# Designing a nanobody against FtsK

The target was DNA translocase FtsK from uncultured Cohaesibacter sp.

Target sequence: MASAELNSPAEDRQEDMFQPKEEQATPQCPPSDKVLKIAARAAITSERKASTSFVQRRLNIGYNRAASIIEDLEQEGFISPPNHVGKRQILQSENHPT

Starting nanobody, numbered sequentially along its chain: EVQLVESGGGVVQPGGSLRLSCAASGSVSRILAMAWYRQAPGKQRELVALILANGNTRSADSVKGRFTISRVNAKDTVYLQMNSLRPEDTALYYCYMLQKYDGIRQRYWGQGTLVTVSS

All structures and binding effects described here were computed, not measured.

## Step 1: Leu32Tyr and Tyr96Phe

With Leu32Tyr in CDR1 and Tyr96Phe in CDR3, predicted binding was greatly diminished, so the starting nanobody remained the working design. Binder Leu32 had only grazed target Gln75, while Tyr96 had rested against target Pro81. The variant could not be placed reliably, and either the added bulk at 32 or the missing hydroxyl at 96 may have been responsible.

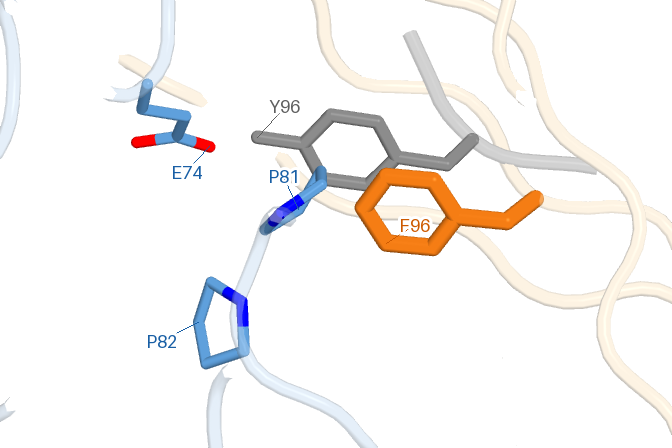
Tyr96Phe near target Glu74, Pro81 and Pro82, with the old side chain gray, the new one orange and target residues blue. In every panel, a dashed line is a polar contact in that particular model; the discussion ignores those that don't recur across predictions.

## Step 2: Leu52Val and Tyr96His

Leu52Val in CDR2, together with Tyr96His, was predicted to strongly disfavor binding. Binder Leu52 had lain against target Gly77. No dependable complex emerged, but valine may have fallen short of that glycine, or the smaller, more polar histidine may have covered target Pro81 poorly.

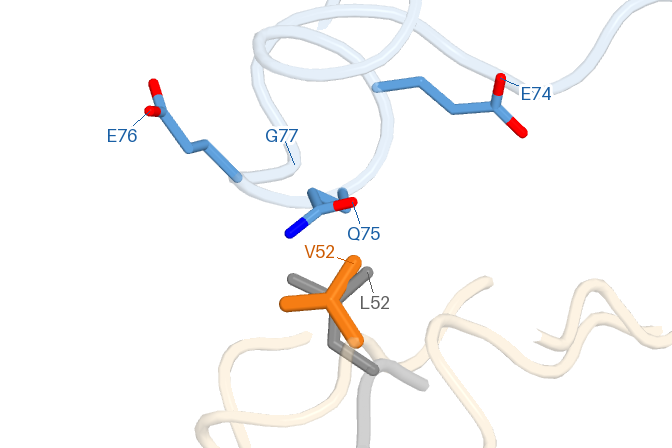
Leu52Val beside target Glu74 through Gly77.

## Step 3: Tyr96Glu

The Tyr96Glu variant was a far worse predicted binder than the working design. Its binding geometry was uncertain, but this single swap isolated position 96. Aromatic rings stack well against proline, whereas glutamate probably left target Pro81 uncovered and brought a negative charge near target Glu74.

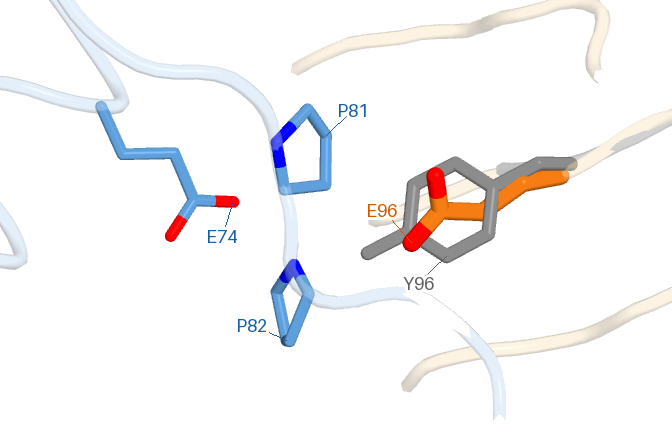
Tyr96Glu laid onto the working design's pose, with target Glu74, Pro81 and Pro82.

## Step 4: Arg58His and Tyr108Asn

With Arg58His in CDR2 and Tyr108Asn in CDR3, computed binding was diminished. Binder Arg58 had hydrogen-bonded to the backbone of target Glu76 and Gly77 and leaned on Gly77, Leu91 and Ser93. Binder Tyr108 had merely brushed target Ala2. Histidine plausibly lacked arginine's reach, though without a trustworthy pose or separate swaps the cause stayed open.

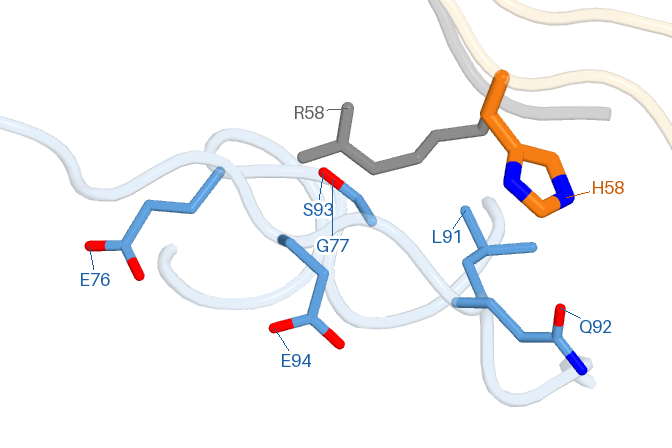
Arg58His among target Glu76, Gly77, Leu91 and Ser93.

## Step 5: Ser59Asn and Arg105Leu

Ser59Asn in CDR2 and Arg105Leu in CDR3 strongly disfavored modelled binding. Binder Ser59 had made no lasting contact, but Arg105 had formed a salt bridge with target Glu71 and hydrogen bonds to that residue's backbone and to Gln75. A leucine side chain can supply none of these, which may explain why the variant found no convincing position.

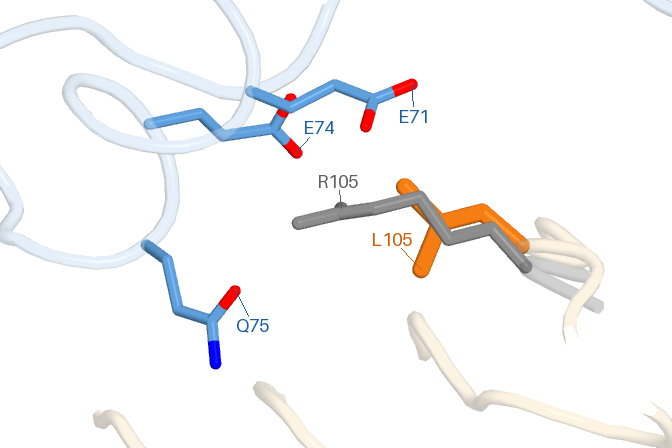
Arg105Leu laid onto the working design's pose, with target Glu71, Glu74 and Gln75.

## Step 6: Arg58His and Tyr96Trp

The variant carrying Arg58His and Tyr96Trp was predicted to bind far worse than the working design, and its placement was unreliable. Arg58His had also featured in the milder loss of step 4, hinting that tryptophan fitted poorly against target Pro81 despite being aromatic. The accompanying swaps differed, however, so the comparison was only suggestive.

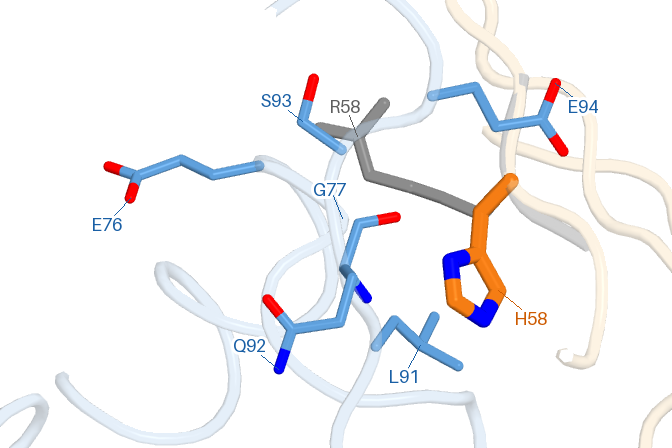
Arg58His laid onto the working design's pose, with target Glu76, Gly77, Leu91 and Ser93.

## Step 7: Leu98Phe and Arg107Tyr

With Leu98Phe and Arg107Tyr, both in CDR3, expected binding fell steeply. Binder Leu98 had scarcely reached target Glu74. Binder Arg107 had formed a salt bridge with that glutamate and rested on target Pro82, although it sat near the like charge of target Arg88. The new contacts could not be established, but two uncharged rings probably suited this acidic patch poorly.

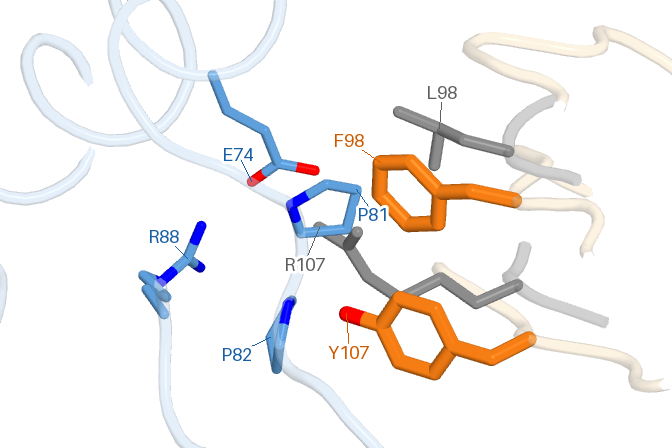
Arg107Tyr and Leu98Phe near target Glu74, Pro81, Pro82 and Arg88.

## Step 8: Arg58Ser and Gln106Tyr

Arg58Ser, paired with Gln106Tyr in CDR3, was computed to strongly disfavor binding and gave no credible complex. Binder Gln106 had lacked a regular partner. The likelier cause was therefore serine, seemingly too short to replace arginine's bonds to the backbone of target Glu76 and Gly77, although the tyrosine could have contributed.

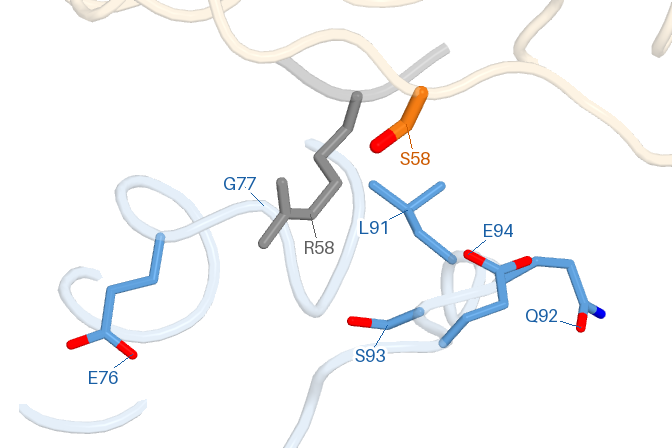
Arg58Ser among target Glu76, Gly77, Leu91 and Ser93.

## Step 9: Leu50Val

The Leu50Val variant, altered in CDR2, was a far worse predicted binder than the working design. Binder Leu50 had sat against target Pro81. The variant's pose was uncertain, but because valine is also hydrophobic, the loss suggested that leucine's length and shape mattered.

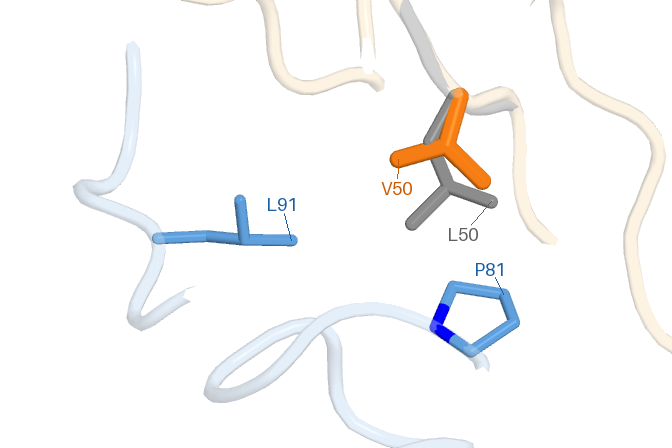
Leu50Val laid onto the working design's pose, with target Pro81 and Leu91.

## Step 10: Leu50Ser

With Leu50Ser, modelled binding was again greatly diminished, and no reliable arrangement appeared. Serine is both short and polar. Both swaps at this position were consistent with a need for enough nonpolar bulk near target Pro81 and Leu91.

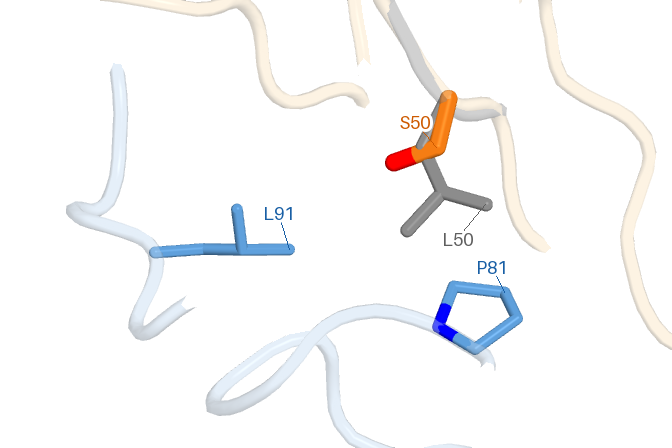
Leu50Ser laid onto the working design's pose, with target Pro81 and Leu91.

## Step 11: Leu32Glu and Tyr108Gln

Leu32Glu and Tyr108Gln strongly disfavored predicted binding. The original binder residues had only skimmed target Gln75 and Ala2, respectively, and the variant could not be positioned with confidence, so contacts did not explain the loss. Repulsion between the new glutamate and the target's acidic helix was one possibility.

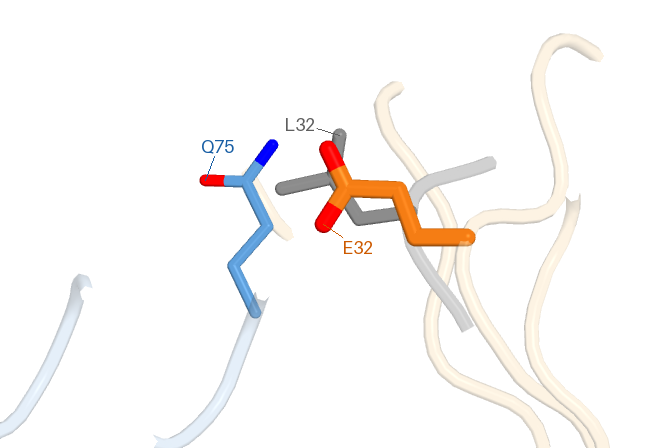
Leu32Glu beside target Gln75.

## Step 12: Leu98Lys and Lys100Arg

The variant with Leu98Lys and Lys100Arg in CDR3 was a better predicted binder than the working design and replaced it. Where leucine had hardly met target Glu74, binder Lys98 formed salt bridges with Glu71 and Glu74 and a hydrogen bond to Gln75. Binder Arg107 also gained a bridge to target Glu71, while binder Arg105 lost its bond to Gln75.

A long, positive side chain suited this acidic helix. Since binder position 100 made no steady contact before or after, Lys98 was the more plausible contributor, though it was never tested alone.

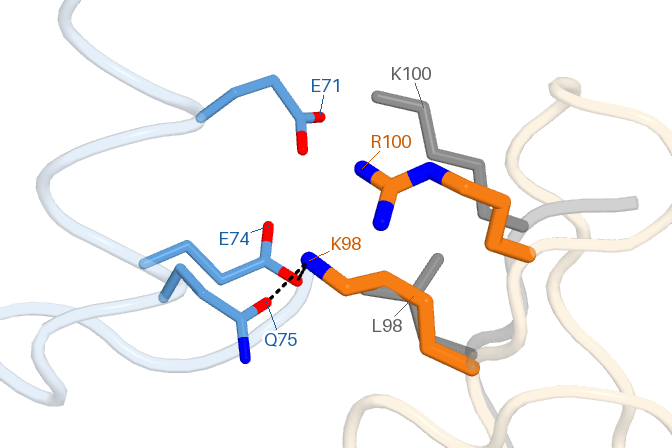
Leu98Lys and Lys100Arg with target Glu71, Glu74 and Gln75.

## Step 13: Leu52Lys

With Leu52Lys, computed binding dropped sharply, and the swap was discarded. In the working design, binder Leu52 now lay against target Gln75. The variant had no dependable pose, but lysine may have sacrificed a snug nonpolar fit. Being near the acidic helix was evidently not enough to make a positive charge useful.

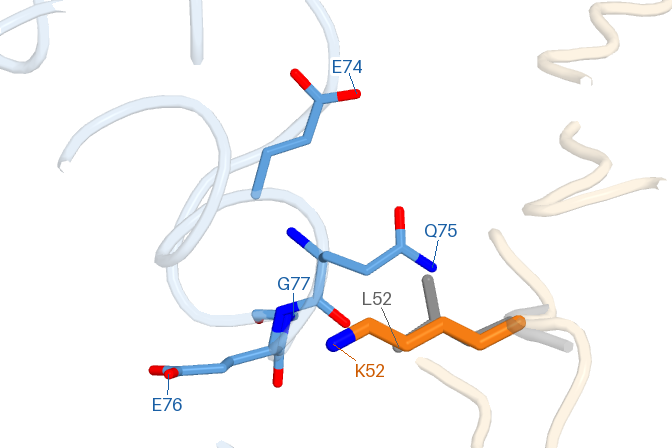
Leu52Lys laid onto the working design's pose, with target Glu74 through Gly77.

## Step 14: Asn56Asp and Ser59Leu

Asn56Asp and Ser59Leu in CDR2 were predicted to favor binding, and both entered the working design. Neither position touched the target consistently before or after, so the contacts offered no explanation for the gain.

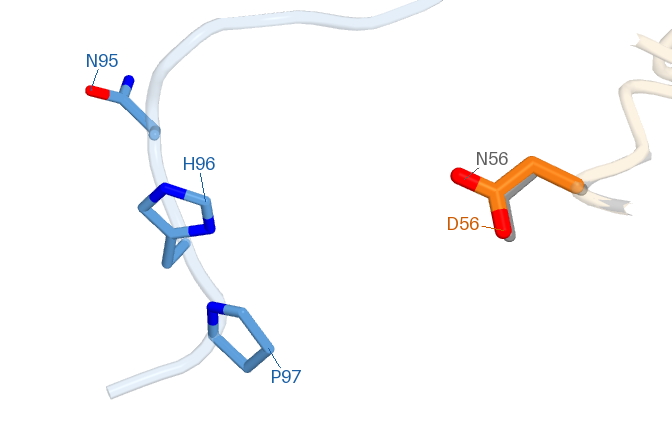
Asn56Asp with target Asn95, His96 and Pro97.

## Step 15: Arg107Gln

The Arg107Gln variant was a worse modelled binder than the working design and was set aside. Glutamine gave up the salt bridges to target Glu71 and Glu74 and kept only a glancing contact with Pro82. Binder Lys98 and the backbone of binder Leu32 also lost hydrogen bonds to target Gln75, while binder Arg58 gained contact with target Ser93. These losses apparently outweighed any relief from repulsion by target Arg88.

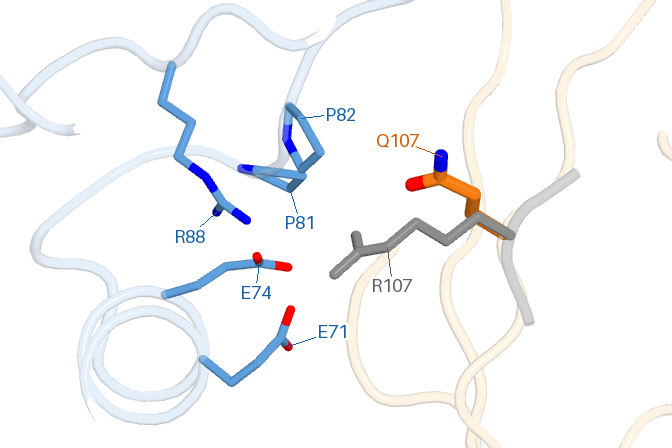
Arg107Gln near target Glu71, Glu74, Pro82 and Arg88.

## Step 16: Ala33Leu

With Ala33Leu in CDR1, predicted binding was enhanced, and the swap was kept. Alanine had made no stable contact, whereas leucine reached target Pro81. The pose shifted: binder Leu50 moved from target Pro81 to Leu91, and binder Arg107 no longer rested on target Pro82. The larger side chain may have let the two binder leucines cover more of this nonpolar surface.

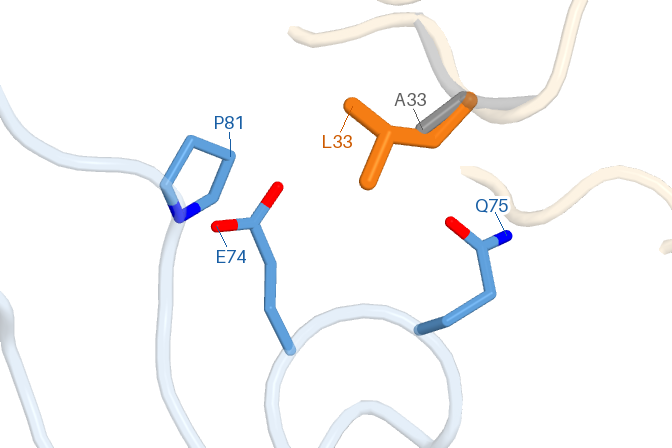
Ala33Leu with target Glu74, Gln75 and Pro81, the previous binder laid onto the new pose.

## Step 17: Gln106Glu

Gln106Glu had a roughly neutral influence on expected binding and was not adopted. Neither side chain engaged the target steadily, which probably explained why a negative charge was tolerated between binder Arg105 and Arg107.

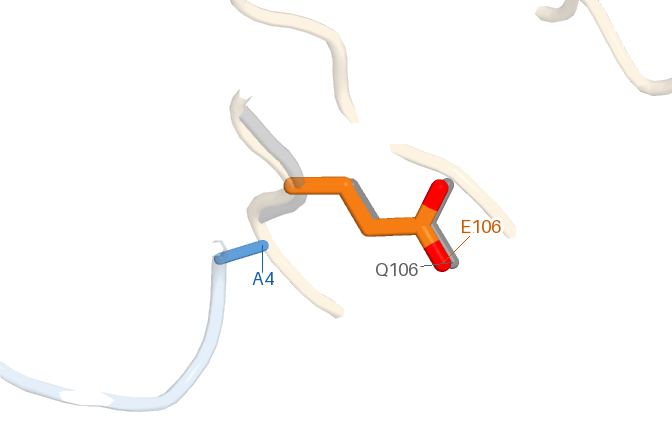
Gln106Glu with target Ala4, the previous binder laid onto the new pose.

## Step 18: Arg30Glu and Leu59Ser

The variant with Arg30Glu in CDR1 and Leu59Ser was predicted to be about as good a binder as the working design, which stayed unchanged. Neither position had a lasting contact in either form. Restoring serine without a clear cost hinted that Leu59 was dispensable to the gain in step 14, although Arg30Glu could have masked a loss.

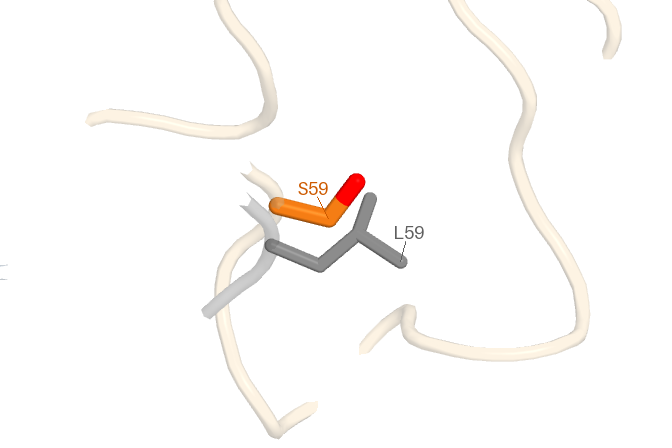
Leu59Ser, with no target residue close enough to be drawn.

## The final design

The best design came from step 16 and carried Ala33Leu, Asn56Asp, Ser59Leu, Leu98Lys and Lys100Arg. It was predicted to bind far better than the starting nanobody, with a confidently modelled interface.

Final sequence: EVQLVESGGGVVQPGGSLRLSCAASGSVSRILLMAWYRQAPGKQRELVALILANGDTRLADSVKGRFTISRVNAKDTVYLQMNSLRPEDTALYYCYMKQRYDGIRQRYWGQGTLVTVSS

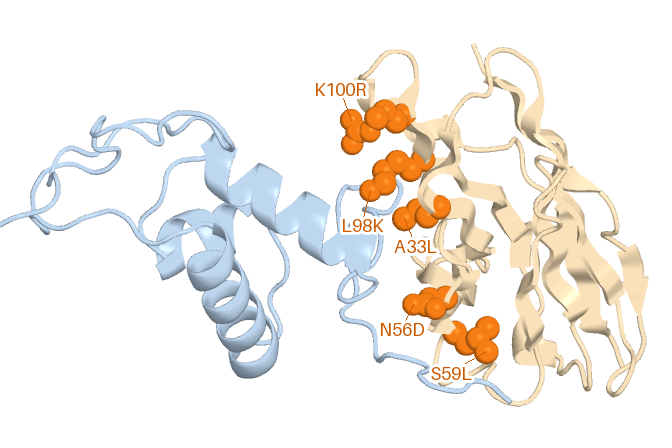
The final complex, with the target pale blue, the binder pale orange and side chains that differ from the start as orange spheres.

## What this target wants from a binder

The predictions favored long, positive side chains facing target Glu71 and Glu74, supplied by binder Lys98, Arg105 and Arg107. Beside these, they favored well-fitted nonpolar contacts: binder Leu33 and Tyr96 on target Pro81, Leu50 on target Leu91, and Leu52 on target Gln75. At binder position 58 they favored arginine, which reached the backbone of target Glu76 and Gly77.

The framework completed the modelled interface, though it was never varied. Binder Tyr37, Arg45 and Trp109 met target Asn83, binder Leu47 lay against target Ser80 and Leu91, and binder Lys64 paired with target Glu94.

Single swaps argued against shortening Leu50, placing lysine at 52 or glutamate at 96, and neutralizing Arg107. Paired swaps warned, less conclusively, against replacing Arg58 or Arg105, altering Leu32, or exchanging Tyr96 even for another aromatic residue. Overall, the predictions favored positive charge where it could reach the target's glutamates, and closely fitting hydrophobic side chains along the neighboring loop.